**Biochemist:** A phenylalanine on a helix of Pseudomonas alkylhydroperoxidase marks the site for this 85-residue minibinder.

The target: MSRLSTIHPSSASGIASEIYTSIKKAAGMVPNVYATIGTHSPTGLKAILELDEIIEKGTLSKIEIEAIRLTVGVNAGCDYCITAHTFLAQFAGLSQDTIKKIKIAQPTNIEKFDTLLDFTRTLISSKGVISFRSIQELFNVGYTEKNLIEICFVITSTKFTSLVNRINNTIIDFPHAESKDEIMQNQS

The starting binder: SRQAELARAATKTFGRYYFGEMPAAETRALLDRIAEEASPAVREYISLLQQAIDIRENGEGTPEEDRRFTDLFQRANDIYVRLYN

Co-folded model of the target and the binder:
Amino acid sequence: MSRLSTIHPSSASGIASEIYTSIKKAAGMVPNVYATIGTHSPTGLKAILELDEIIEKGTLSKIEIEAIRLTVGVNAGCDYCITAHTFLAQFAGLSQDTIKKIKIAQPTNIEKFDTLLDFTRTLISSKGVISFRSIQELFNVGYTEKNLIEICFVITSTKFTSLVNRINNTIIDFPHAESKDEIMQNQS
Amino acid sequence: SRQAELARAATKTFGRYYFGEMPAAETRALLDRIAEEASPAVREYISLLQQAIDIRENGEGTPEEDRRFTDLFQRANDIYVRLYN
């Protein structure tokens, strides 16, 4: 049961209604996490969507973006995030095998991709200044300083909705996704 | 397998539409072409994706339409996952 009051998008008025109309055109539905954010902060929802537009117009591929988002969700233990970003990663072109490996933090064995995801995990889990060696590893596989900033945007956007979902216990409105525990049991 | 590859092709085709890279009419035409070579399971998967296109293109944004959209994807995902298991 969700903890924060949420006005259904069809009952919204003002700026929230305009934002939900645009989300429905882009995605076919308004995800529950956006409905909760929009109920309490329509301008905050607008800001997150503007950040997501900046991310989409950047230089990271859709595959890289969705892989980072899934990684953030897995690290947070956010079931809503894992479910949503498994779905979106599938349509971005990630294979089921790759998605499973990301969920259990195993190498995909694509060096550039693994370097990106290992860096993401280090950045979201550690404290203090990131080692220069970690940054050099990204550069060595072809990422740029601009990509470092873009990675931060993707992490921040995903982390924000993750925090909201963890507070709200947001009801999942995406297709069911195989859990980390289920993947680990099937591999053993 | 061949059928898993057709399902993956359909998924990538729909993904291009979903992310705004391809219009609905072109997406439907490509999905129809894939369906011609598809098994009954993969045809059902494609049919669910095409119904999702219908809701997105023609819907009025009602709560019932949102639930139908989600239910279509849940059923489509169930088929897709079984092709890899």

**Structural biologist:** All structures and binding effects here are computed, and confirming them would take experiments.

**Biochemist:** The first round pairs P63A with F73D in binder helix 4. P63 touches target H8 and S10, and F73 meets target F87, F91 and P175. Is the pair an improvement?

**Structural biologist:** No, it's a large predicted step backward, with no reliable bound arrangement. Burying aspartate among nonpolar rings is probably costly, but the two swaps can't be separated here.

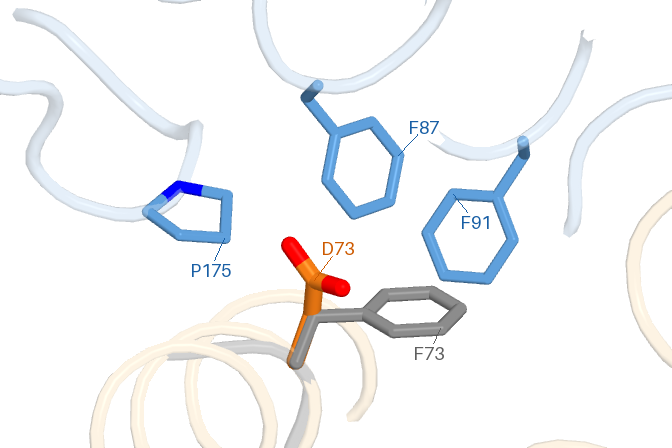
F73D overlaid on the earlier pose, with the old side chain gray, the new orange, and target F87, F91 and P175 blue. Each close-up shows one of several predicted models, with close polar atoms joined by dashes; the text counts only contacts that most of the models share.

**Biochemist:** Also in helix 4, N77 touches target P175 and hydrogen-bonds to the H176 backbone. Would you expect N77Y to loosen the hold?

**Structural biologist:** No, the modelled hold tightens greatly. Tyrosine lies against target P175 and A177, though binder G61 loses its backbone hydrogen bond to target K24. The broad ring probably covers that loop better. This becomes the working design.

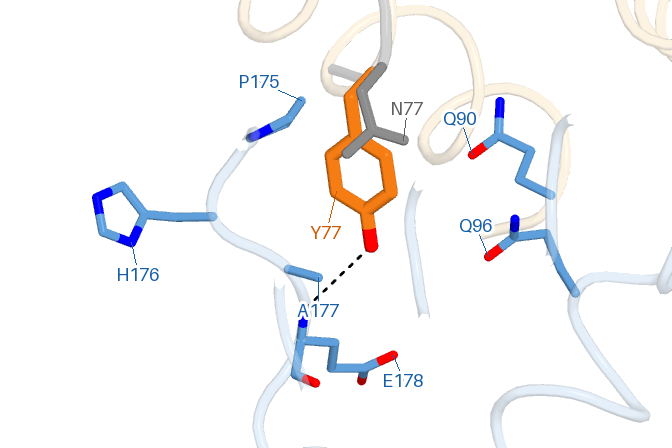
N77Y with target Q90, Q96 and P175 through E178.

**Biochemist:** G15 in helix 1 grazes target F91, and the binder's terminal N85 hydrogen-bonds to target K100. Would G15V with N85E bind any differently?

**Structural biologist:** Yes, far more weakly by prediction, with no trustworthy placement. Valine may crowd target F91, though either swap could be responsible. Neither stays.

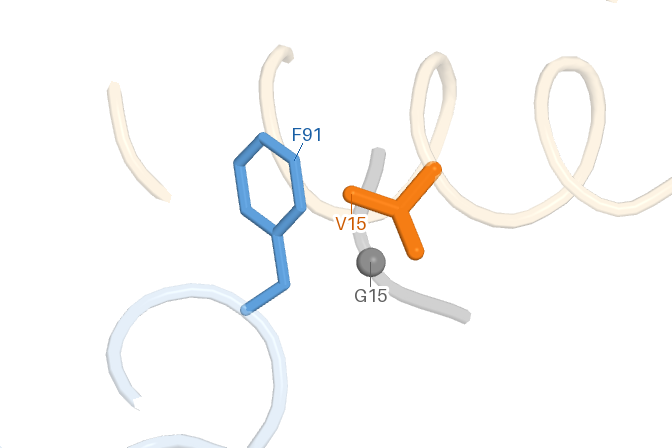
G15V beside target F91.

**Biochemist:** Q74 in helix 4 now touches target P175 and hydrogen-bonds to the H176 backbone. Does Q74R improve on the working design?

**Structural biologist:** No, predicted binding falls sharply, and no convincing complex emerges. Arginine may be too long to preserve that backbone bond.

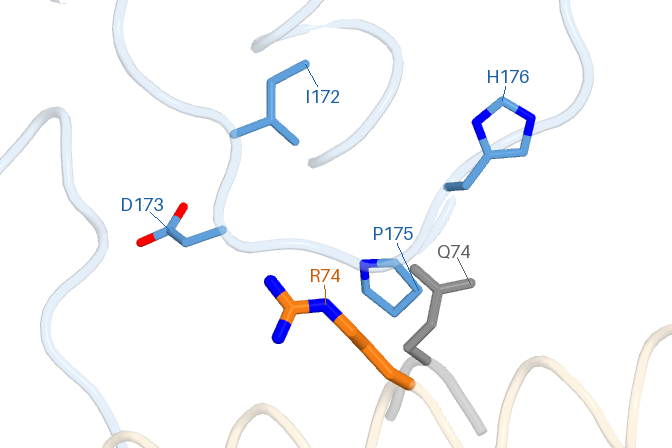
Q74R with target I172, D173, P175 and H176.

**Biochemist:** F19 in helix 1 rests against target K62, L88, F91 and A92. Would F19E loosen the hold?

**Structural biologist:** Yes, the computed hold loosens greatly, leaving the pose uncertain. Glutamate could pair with the lysine, but probably can't replace a ring on this largely greasy patch.

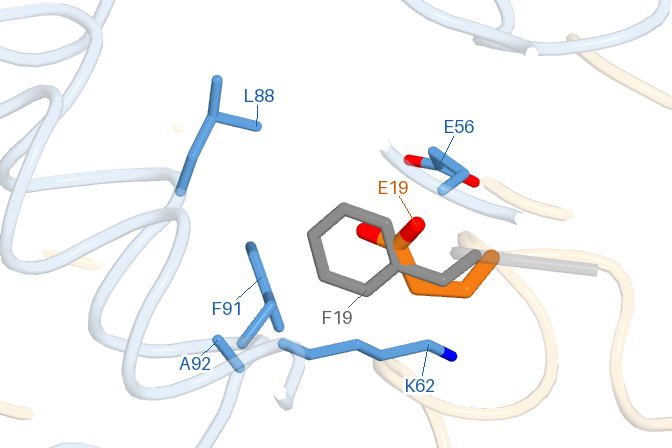
F19E with target E56, K62, L88, F91 and A92.

**Biochemist:** Would F73A, removing the binder ring that meets target F87, F91 and P175, change binding?

**Structural biologist:** Yes, it's predicted to be much weaker. Alanine still touches F87 and P175 but misses F91, and helix 1 loses contacts with target F87, L88 and Q90. A methyl group probably underfills the space.

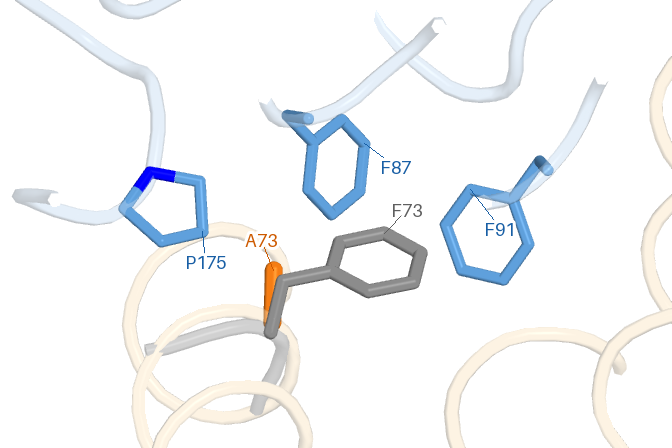
F73A among target F87, F91 and P175.

**Biochemist:** Back to binder Q74, beside target P175 and H176. Is Q74L an improvement?

**Structural biologist:** No, it's a big predicted setback, without a dependable pose. Leucine's side chain cannot hydrogen-bond. Together with arginine's result, that suggests both glutamine's reach and its amide matter.

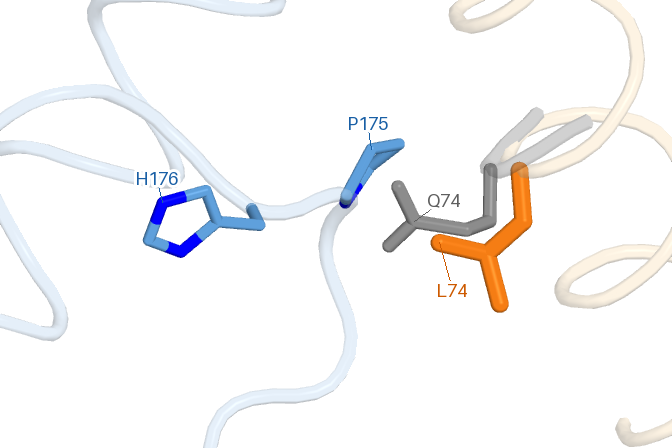
Q74L beside target P175 and H176.

**Biochemist:** F14 in helix 1 leans on target F91. Would you expect F14I to loosen the grip?

**Structural biologist:** Yes, severely in the model. Isoleucine still reaches F91, but binder F19, L49 and F73 lose touch with target L88, F91 and P175, respectively. The ring may brace the surrounding packing.

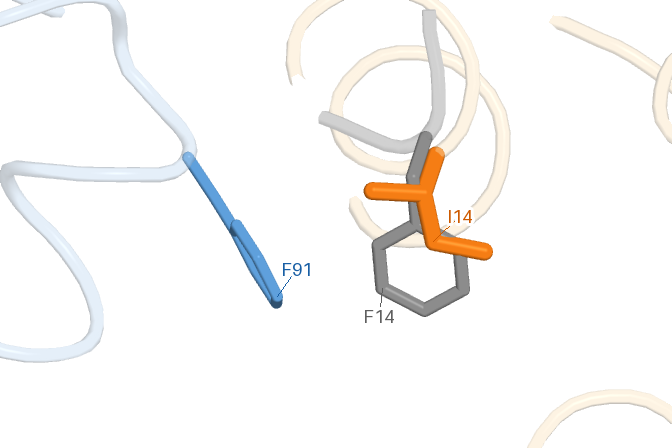
F14I beside target F91.

**Biochemist:** Would F73I, at the binder position facing target F87, F91 and P175, bind differently from the working design?

**Structural biologist:** Yes, the prediction is far weaker binding. Isoleucine keeps F87 and P175 but loses F91, while binder F69 leaves target G28 and M29. Hydrophobicity alone seems insufficient without the ring's size and shape.

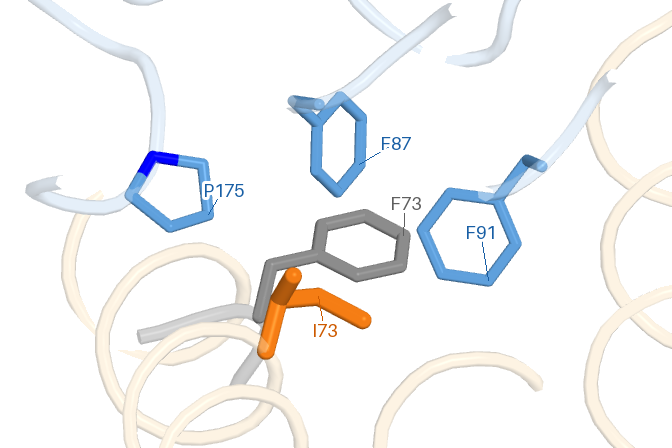
F73I among target F87, F91 and P175.

**Biochemist:** Y80 in helix 4 contacts target Q90 and Q96. Is Y80F an improvement?

**Structural biologist:** No, it's a predicted step backward. Phenylalanine keeps only Q90, so the hydroxyl probably suits this polar edge. The working design still carries just N77Y.

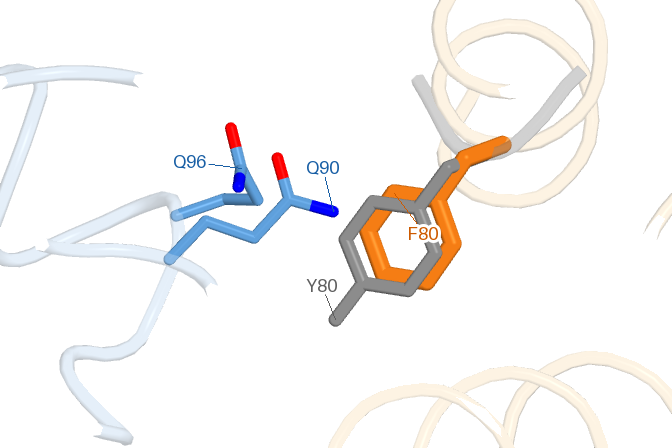
Y80F with target Q90 and Q96.

**Biochemist:** F69 in helix 4 sits against target loop residues G28 and M29. Would F69R loosen the hold?

**Structural biologist:** No, it's predicted to tighten substantially, and the swap stays. Arginine touches only M29. Binder Y18 and F73 lose target A27 and F91, respectively, and binder D66 loses its salt bridge to target K24. These contacts don't explain the gain.

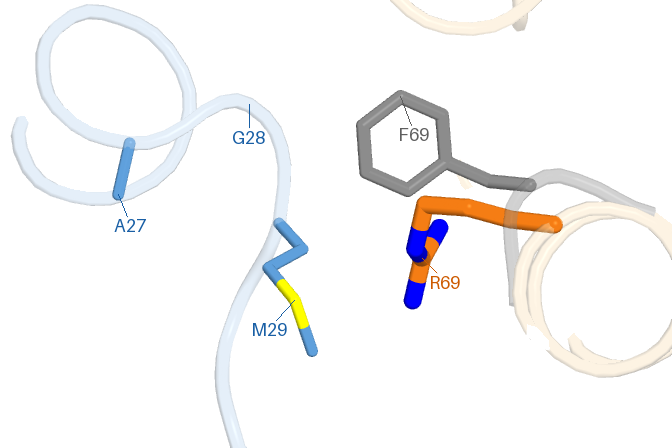
F69R with target A27, G28 and M29.

**Biochemist:** Would G15V alone, where the binder's glycine just brushes target F91, make any difference?

**Structural biologist:** Yes, modelled binding is far weaker, with no credible docked position. Valine is therefore damaging by itself, probably because glycine leaves room for the target's ring.

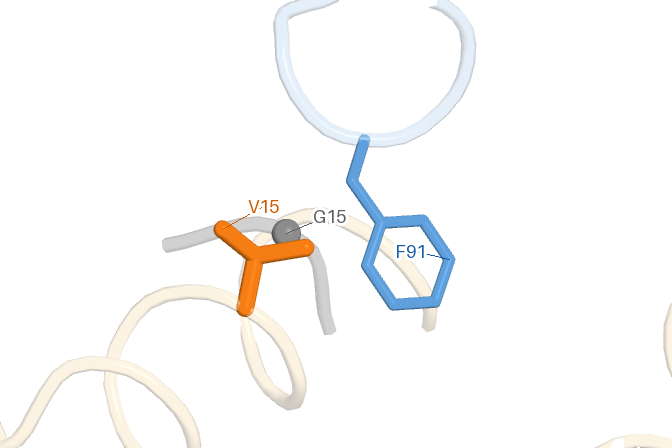
G15V next to target F91.

**Biochemist:** T11 in helix 1 contacts target Q90 and F91. Is T11N an improvement?

**Structural biologist:** No, its predicted binding is on par, so T11 stays this round. Asparagine keeps both contacts and hydrogen-bonds to Q90's backbone and side chain. Those bonds may merely repay the cost of shedding water.

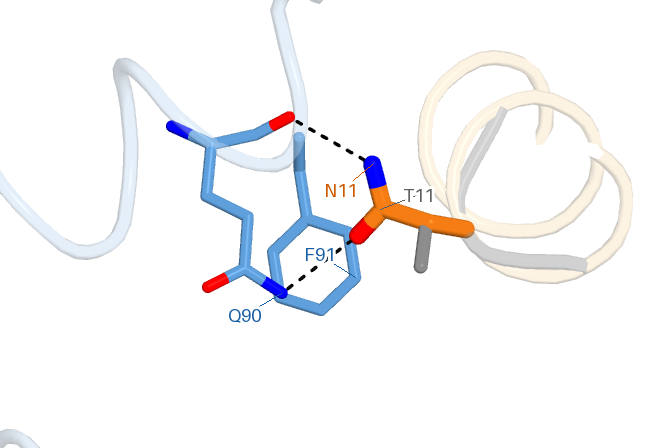
T11N with target Q90 and F91.

**Biochemist:** V81 in helix 4 scarcely reaches target Q96. Would V81N loosen the hold?

**Structural biologist:** No, the computed hold is essentially unchanged. Asparagine only skims target K100 and E178, so neither side chain seems to contribute much. Valine stays.

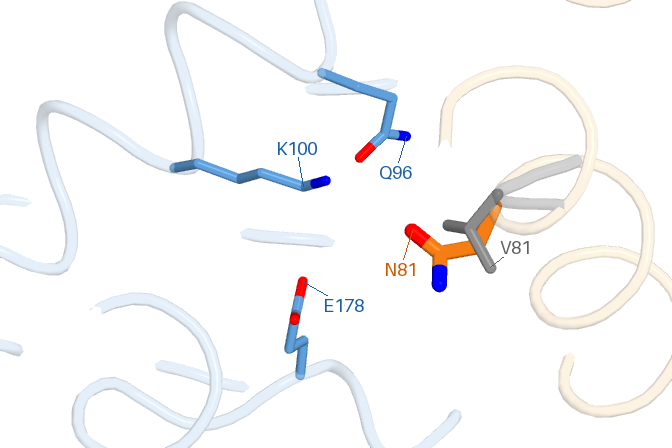
V81N with target Q96, K100 and E178.

**Biochemist:** This round combines T11N with Y84E. T11 meets target Q90 and F91, while Y84, ending helix 4, grazes target Q96. Would the pair bind any differently?

**Structural biologist:** Yes, more strongly by prediction, and both are kept. N11 again hydrogen-bonds to target Q90, while E84 rests on target Q96 and bonds to its backbone. Binder T70 and Y77 lose bonds to the target backbone at D173 and E178. Since T11N alone is neutral, Y84E probably supplies the gain, by itself or in partnership.

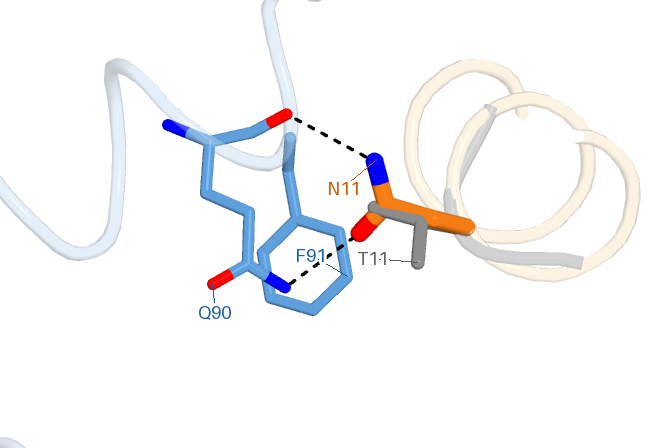
T11N beside target Q90 and F91.

**Biochemist:** Which design ranks best overall?

**Structural biologist:** The one carrying T11N, F69R, N77Y and Y84E. Its predicted binding is far better than the starting binder's, and its interface is confidently modelled.

Its sequence: SRQAELARAANKTFGRYYFGEMPAAETRALLDRIAEEASPAVREYISLLQQAIDIRENGEGTPEEDRRRTDLFQRAYDIYVRLEN

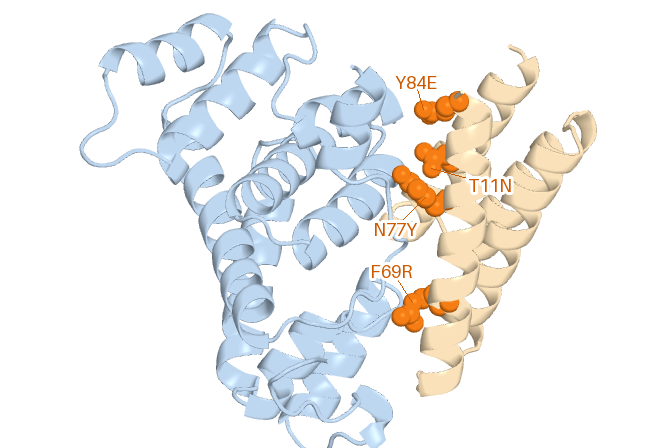
The final complex, with the target pale blue, the binder pale orange and the changed side chains as orange spheres.

**Biochemist:** So what does this target want from a binder?

**Structural biologist:** The predictions favor aromatic packing around target F87, L88 and F91, from phenylalanines at binder positions 14, 19 and 73, with glycine at 15 apparently leaving room. Along the target's P175 to A177 loop, they favor binder Q74 for its hydrogen bond and Y77 for its broad ring.

Toward the edges they prefer polar groups: binder R69 by target M29, Y80 by target Q90, and E84 by target Q96, the last seen only alongside N11. Binder positions 11 and 81 both tolerate asparagine. They disfavor acidic or smaller replacements for the core rings, valine at 15, arginine or leucine at 74, and removing Y80's hydroxyl.